A phenylalanine on a loop marks one end of this binding site, which continues past an arginine on a strand to the face of a helix. The target is a DUF3172 domain-containing protein from Synechococcales, and the binder is a helical minibinder of 85 residues.

Target sequence: MRAVFFFASLLLALPMTAAEKGTSTAQGVNEQMATAQAMRSVPKGATVVDTTCKEIGVGAFTYRFQCSVHWAQ

Starting binder: SAEELMGMSMAELVKTVKDYAARKKAEYRRMKASGEASAAKADEAIDILEELADLADYQEAIGGPKSEVVKNLQFVQRLIAKILQ

This is the structural model for those sequences.
């Protein structure tokens, strides 16, 4: 009796051999606070290539900002 | 005042901001419970104060400038005053 070990481990984890890029998005009560929160998700060592912010209407009391930090490494 | 805040060490400044946020959150929770303030307005003010405290800790952790912590405090104070009018 032979146990054939088929560990064809589905290596969906392709090697990261080229520049990796992504976007980190967060909200805050001003652009600075939203950007700082988004920066918390940027990988260490990545370069920020662009930051964009938009106002989000959130009723009558305040506006929220949503900022996206586009990064590459 | 801004001059007094800038005269603190970063650790003292961050502690001052966090203590302020905690006191004001407690105040707004009491006002909400007693009906002195609208629940929606009090909840928004509390959320903003939590963001302020978290950002002060973040600025300290990354070695950011004290001026950013003071600016954020002043901005939040003005914003909450407007919300609660």
């Amino acid at each position: 009796m032979r146990a054939v070990f088929f560990f064809a481990s589905l290596l969906l984890a392709l090697p990261m051999t080229a520049a990796e890029k992504g976007t980190s998005t967060a909200q805050g009560v001003n652009e600075q606070m939203a950007t700082a929160q988004a920066m918390r998700s940027v990988p260490k060592g990545a370069t920020v290539v662009d930051t964009t912010c938009k106002e989000i209407g959130v009723g009558a009391f305040t506006y929220r900002f949503q900022c996206s930090v586009h990064w590459a490494q | 005042s801004a001059e007094e805040l800038m005269g603190m060490s970063m650790a003292e400044l961050v502690k001052t901001v966090k203590d302020y946020a905690a006191r004001k959150k407690a105040e707004y929770r009491r006002m909400k419970a007693s009906g002195e303030a609208s629940a929606a307005k009090a909840d928004e003010a509390i959320d903003i104060l939590e963001e302020l405290a978290d950002l002060a800790d973040y600025q300290e952790a990354i070695g950011g400038p004290k001026s950013e912590v003071v600016k954020n405090l002043q901005f939040v104070q003005r914003l909450i005053a407007k919300i609660l009018q």

However plausible, all structures and binding effects here are computed predictions, not measurements. Every replacement is in the binder, and each variant is compared with the baseline, the best design so far.

What does E68D/K71S/F75L do? Of these helix 4 residues, only Phe75 steadily touches the target, at Val29 and Asn30. The variant ranks about level in silico, so the baseline stays. Its pose is too uncertain to interpret.

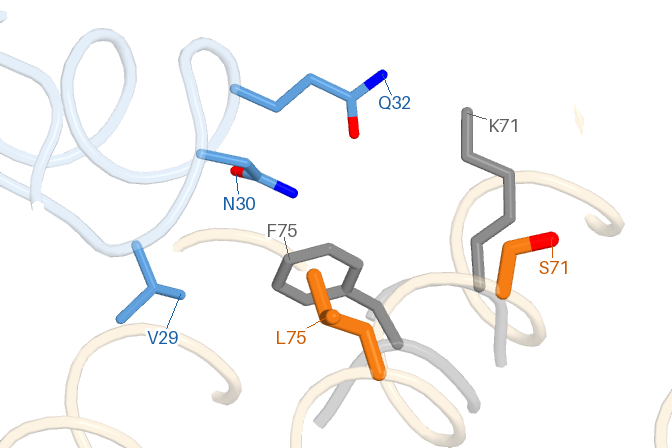
F75L and K71S near target Val29, Asn30 and Gln32, with old side chains gray, new ones orange and target residues blue. Dashes in these pictures mark polar contacts in a single prediction; the text goes by what most predictions agree on, which may be fewer bonds.

How does E44V/Y58T/F75V fare? Binder Glu44 touches target Thr62 and forms a salt bridge with Arg64, Tyr58 lies against target Ala36 and Arg40, and Phe75 covers Val29 and Asn30. The modelled interface deteriorates. No reliable pose emerges, and any of the three smaller side chains could be responsible.

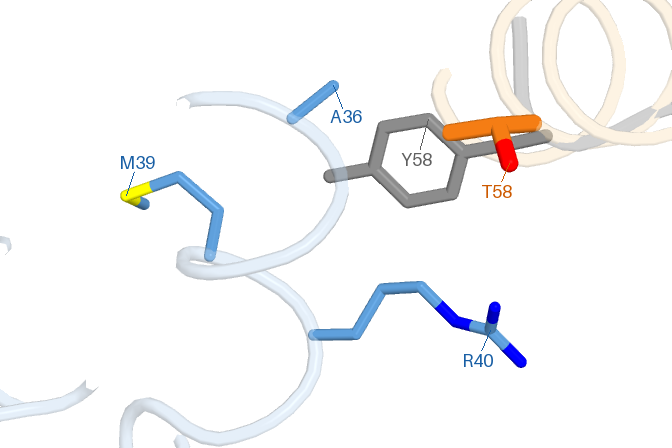
Y58T laid onto the earlier pose, near target Ala36, Met39 and Arg40.

What follows from I62T/F75L/L79I? Binder Ile62 has no steady partner, while Phe75 and Leu79 share target Val29. Predicted performance is about unchanged. Leu75 and Ile79 keep the old contacts, and binder Asn72 reaches target Met33, suggesting that this patch accepts other hydrophobic shapes.

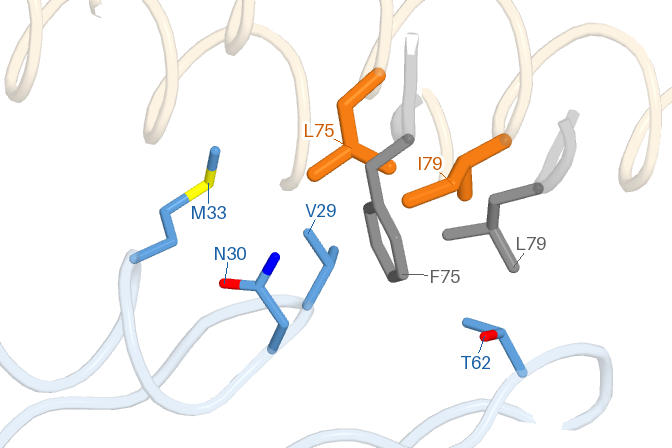
F75L and L79I with target Val29, Asn30, Met33 and Thr62.

What happens with E51I alone? Glu51, on binder helix 3, pairs with target Arg64. The replacement is expected to hurt. The pose is uncertain, but isoleucine cannot form a salt bridge, which probably explains the loss.

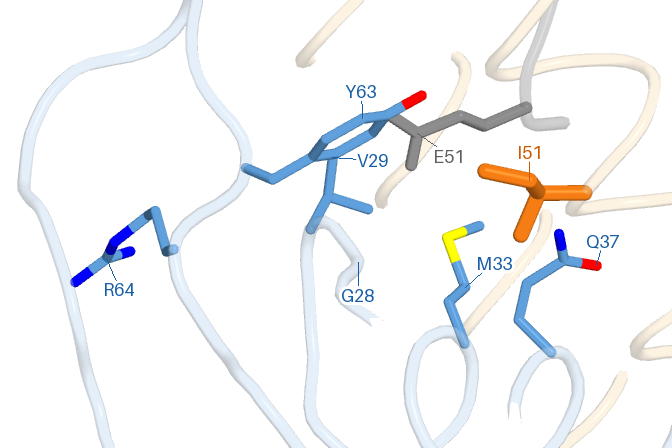
E51I amid target Gly28, Val29, Met33 and Arg64.

Where does E36S/F75L/L79I rank? Binder Glu36 sits in a loop without steady target contact, and the other two residues meet target Val29. The computed result is roughly a tie, leaving the baseline in place. Leu75 now touches target Asn30 and Met33, Ile79 keeps Val29, and binder Ile83 loses target Phe61.

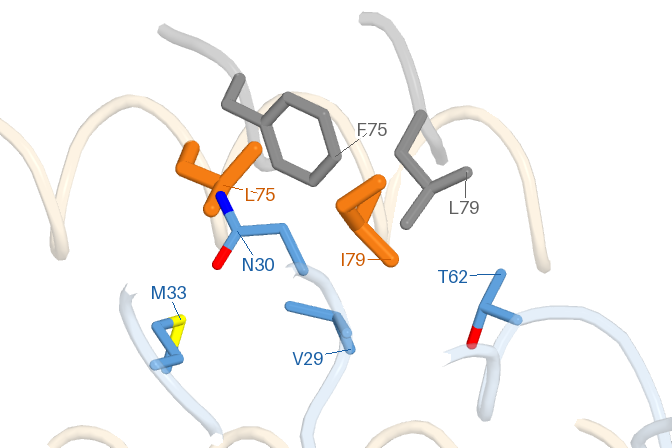
F75L and L79I beside target Val29, Asn30, Met33 and Thr62.

What is the effect of Y58Q? The binder's tyrosine rests against target Ala36 and Arg40. This variant underperforms in silico and cannot be placed with confidence. A broad ring probably covers the target helix better than a flexible, polar glutamine does.

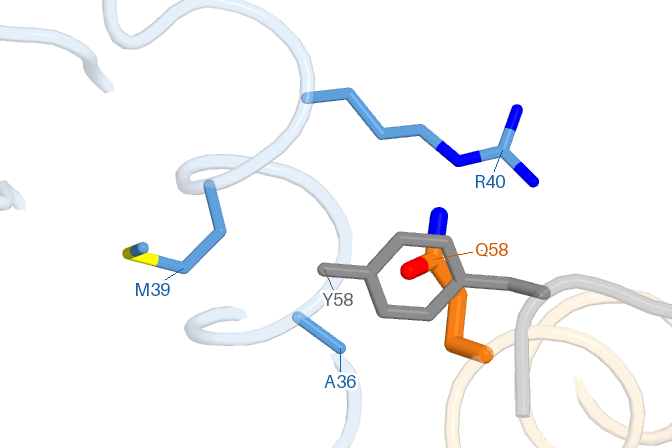
Y58Q opposite target Ala36, Met39 and Arg40.

How does D47L/E50D/L55G compare? Binder Asp47 grazes target Arg64, Glu50 has no steady partner, and Leu55 presses against target Met33 and Ala36. The modelled interface improves greatly, and this becomes the baseline. The new residues only brush the target: Leu47 at Arg64, Asp50 at Gln37, and Gly55 at Gln32 and Ala36. Elsewhere, binder Glu44 gains target Phe61, Asp54 gains Gln37, and Asn72 hydrogen-bonds to Asn30, while Tyr58 loses Arg40. The helices may settle differently against the target, but no single replacement can be credited.

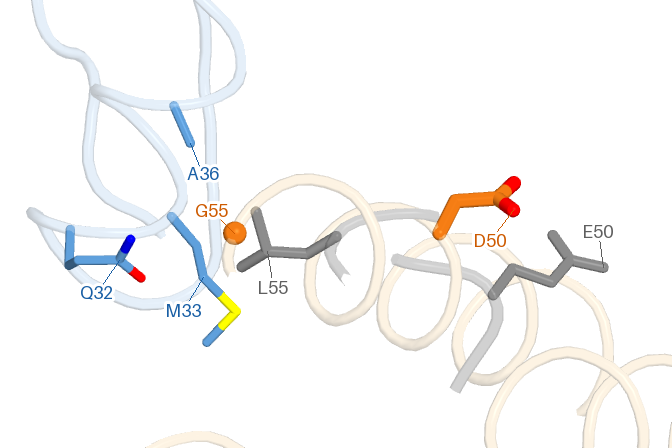
L55G and E50D with target Gln32, Met33 and Ala36.

What comes of E44S/N72M? Binder Glu44 contacts target Phe61 and Arg64, while Asn72 touches target Met33 and hydrogen-bonds to Asn30 and Gln32. Together the replacements are expected to hurt badly. There is no dependable pose, though serine lacks the charge for a salt bridge and methionine lacks the hydrogen-bonding amide, so either loss could matter.

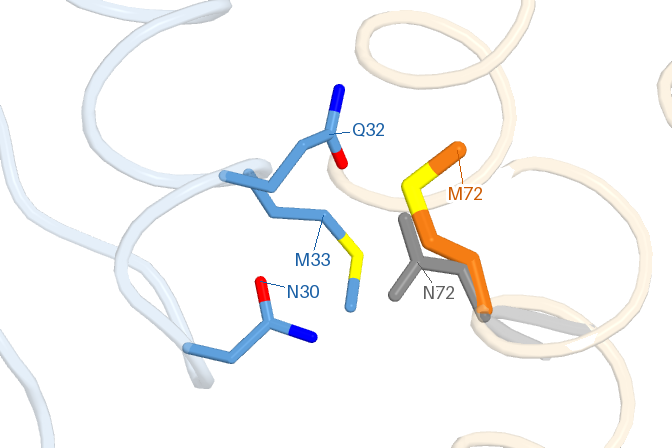
N72M laid onto the earlier pose, near target Asn30, Gln32 and Met33.

Does G55M change the picture? The binder's glycine makes only glancing contact with target Gln32 and Ala36. The modelled interface holds about steady, and glycine stays. Met55 reaches target Met33 as binder Phe75 loses it, so the two changes may cancel.

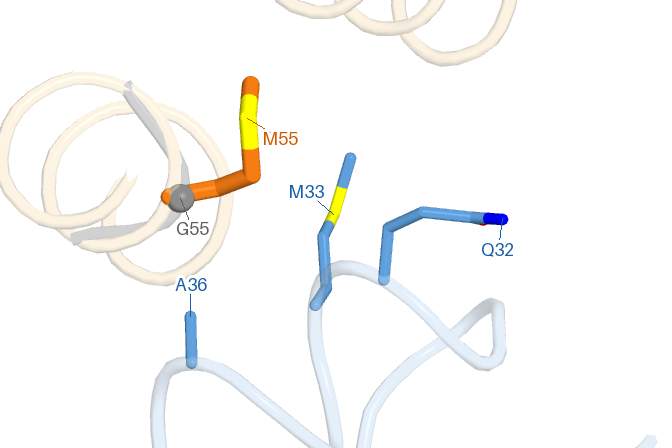
G55M facing target Gln32, Met33 and Ala36.

What about D54E/F75W? Binder Asp54 hydrogen-bonds to target Gln37 and pairs with Arg40, while Phe75 lies on target Val29 and Met33. In silico, the variant underperforms by a wide margin. Both side chains grow and might crowd the interface, but the pose is too doubtful to tell.

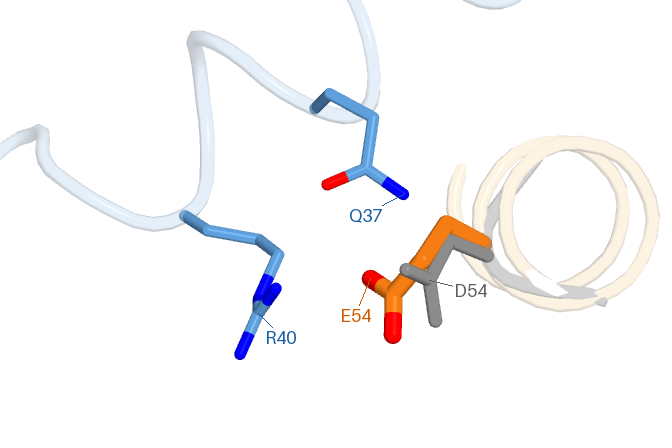
D54E beside target Gln37 and Arg40.

How does G55L/K71S perform? Binder Gly55 skims target Gln32 and Ala36, and Lys71 has no steady contact. The variant outperforms the baseline in silico, and both replacements are carried forward. Leu55 nestles against target Gln32 and Met33, and binder Leu52 gains Met33 as Phe75 loses it. Ser71 has no steady partner, so hydrophobic packing around the methionine is a plausible reason, although the two replacements are not tested separately.

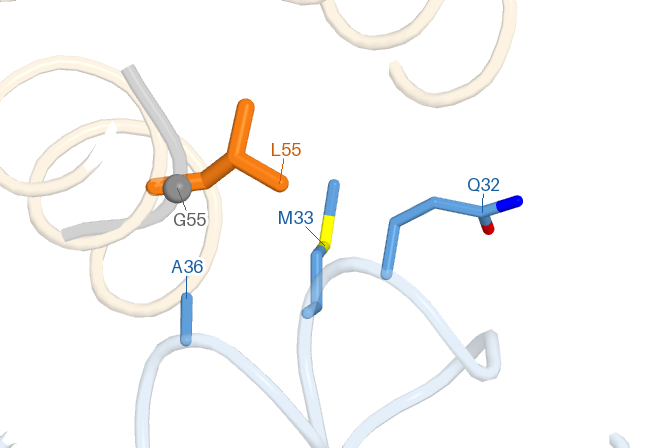
G55L facing target Gln32, Met33 and Ala36.

What results from E51T/N72L? Binder Glu51 touches target Gly28 and Met33, hydrogen-bonds to the Val29 backbone and pairs with Arg64. Binder Asn72 bonds to target Asn30 and touches Met33. The modelled interface deteriorates sharply, with no trustworthy pose. Threonine is short and uncharged, and a leucine side chain cannot hydrogen-bond, so two polar anchors are probably lost.

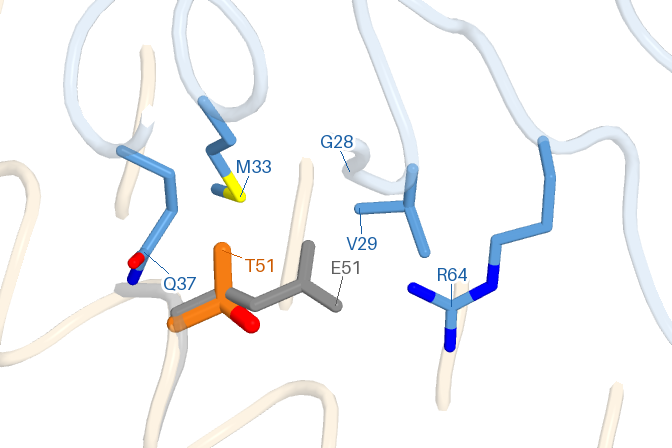
E51T laid onto the earlier pose, near target Gly28, Val29, Met33 and Arg64.

What does D54V do by itself? The binder's aspartate makes a hydrogen bond to target Gln37 and a salt bridge with Arg40. The replacement is expected to help greatly, and it joins the baseline. Val54 fits against target Ala36, Gln37 and Arg40. The alanine and the carbon stems of the other two offer a nonpolar surface, which valine can probably cover without the cost of stripping water from a charge.

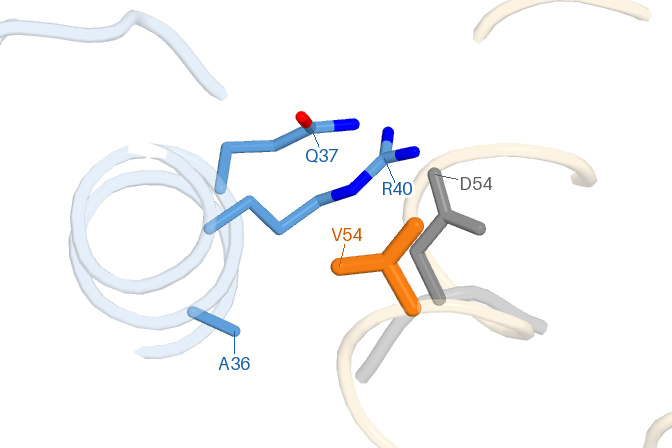
D54V against target Ala36, Gln37 and Arg40.

Where does E44H/I48R/E68Q land? Binder Glu44 meets target Phe61 and Arg64, Ile48 covers target Val29, and Glu68 grazes Gln32. It underperforms severely in silico, and the pose shifts. His44 and Arg48 have no steady contacts, Gln68 touches target Gln32, and binder Ala40 and Lys41 leave target Phe61. Binder Glu51 and Val54 find new partners along the target helix. Removing an acid and adding a positive charge may drive this end of the binder away from target Arg64.

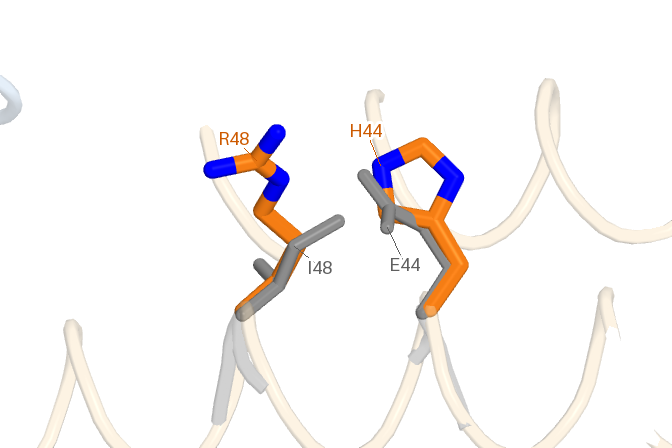
E44H and I48R, with the old binder laid onto the new pose and no target residue near enough to draw.

How does the interface respond to L52R/L55M? Both binder leucines touch target Met33, and Leu55 also meets Gln32. A large deterioration is predicted, and the pose is unresolved. Methionine at position 55 is tolerated in an earlier baseline, so suspicion falls on placing a charged arginine beside the target's nonpolar Met33.

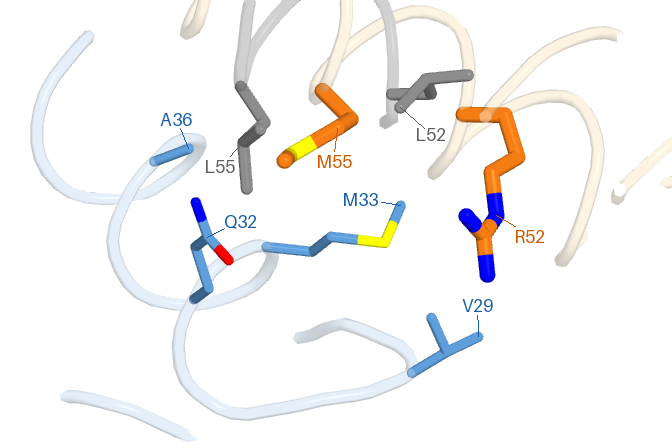
L55M and L52R near target Val29, Gln32, Met33 and Ala36.

What does K41W/V76W/L79N bring? Binder Lys41 rests on target Phe61, Val76 on Met33, and Leu79 on Val29 and Thr62. The combination is expected to hurt substantially. Trp41 keeps Phe61 and Trp76 meets Val29, but Asn79 has no steady contact. Binder Leu55 gains target Ala36, while Phe75 loses Val29 and Asn30. Added bulk and polarity may together disrupt the packing of helix 4.

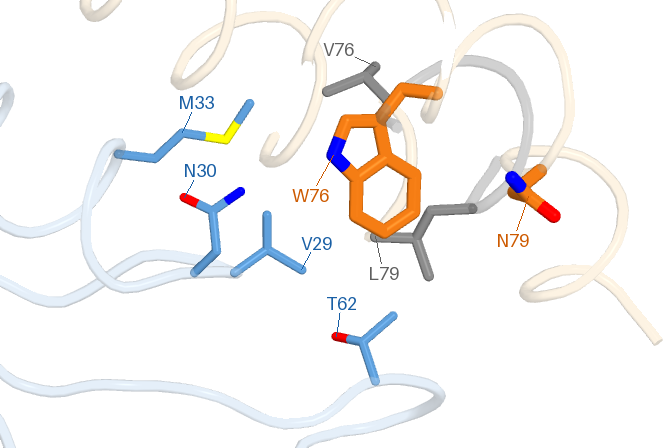
V76W and L79N with target Val29, Asn30, Met33 and Thr62.

The best design overall is the D54V variant, which differs from the start by D47L/E50D/D54V/K71S. It far outperforms the start in silico, and its interface is predicted with confidence.

Final binder: SAEELMGMSMAELVKTVKDYAARKKAEYRRMKASGEASAAKADEAILILDELAVLADYQEAIGGPKSEVVSNLQFVQRLIAKILQ

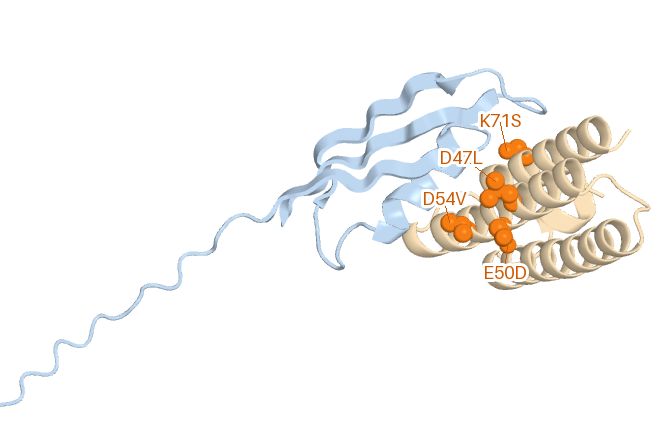
The whole final complex, with the target pale blue, the binder pale orange and side chains that differ from the start as orange spheres.

The predictions favor a hydrophobic face on binder helices 3 and 4. Ile48, Phe75 and Leu79 surround target Val29, while Leu52, Leu55 and Val76 enclose target Met33. Compact, nonpolar Val54 and aromatic Tyr58 cover the helix around target Ala36, and binder Ala40, Lys41, Glu44 and Ile83 gather at target Phe61. The favored polar anchors are glutamates at binder positions 44 and 51 for target Arg64, and asparagine at 72 for target Asn30. Single replacements support the choices at 51, 54 and 58, while the others rest mainly on modelled contacts and combined changes.

Leucine at binder position 75 and isoleucine at 79 appear tolerated. The predictions argue against removing the polar anchors or the ring at 58, or keeping an acid at 54. With less certainty, they also disfavor charged or polar side chains at 48, 52 and 79, and tryptophan at 75 or 76.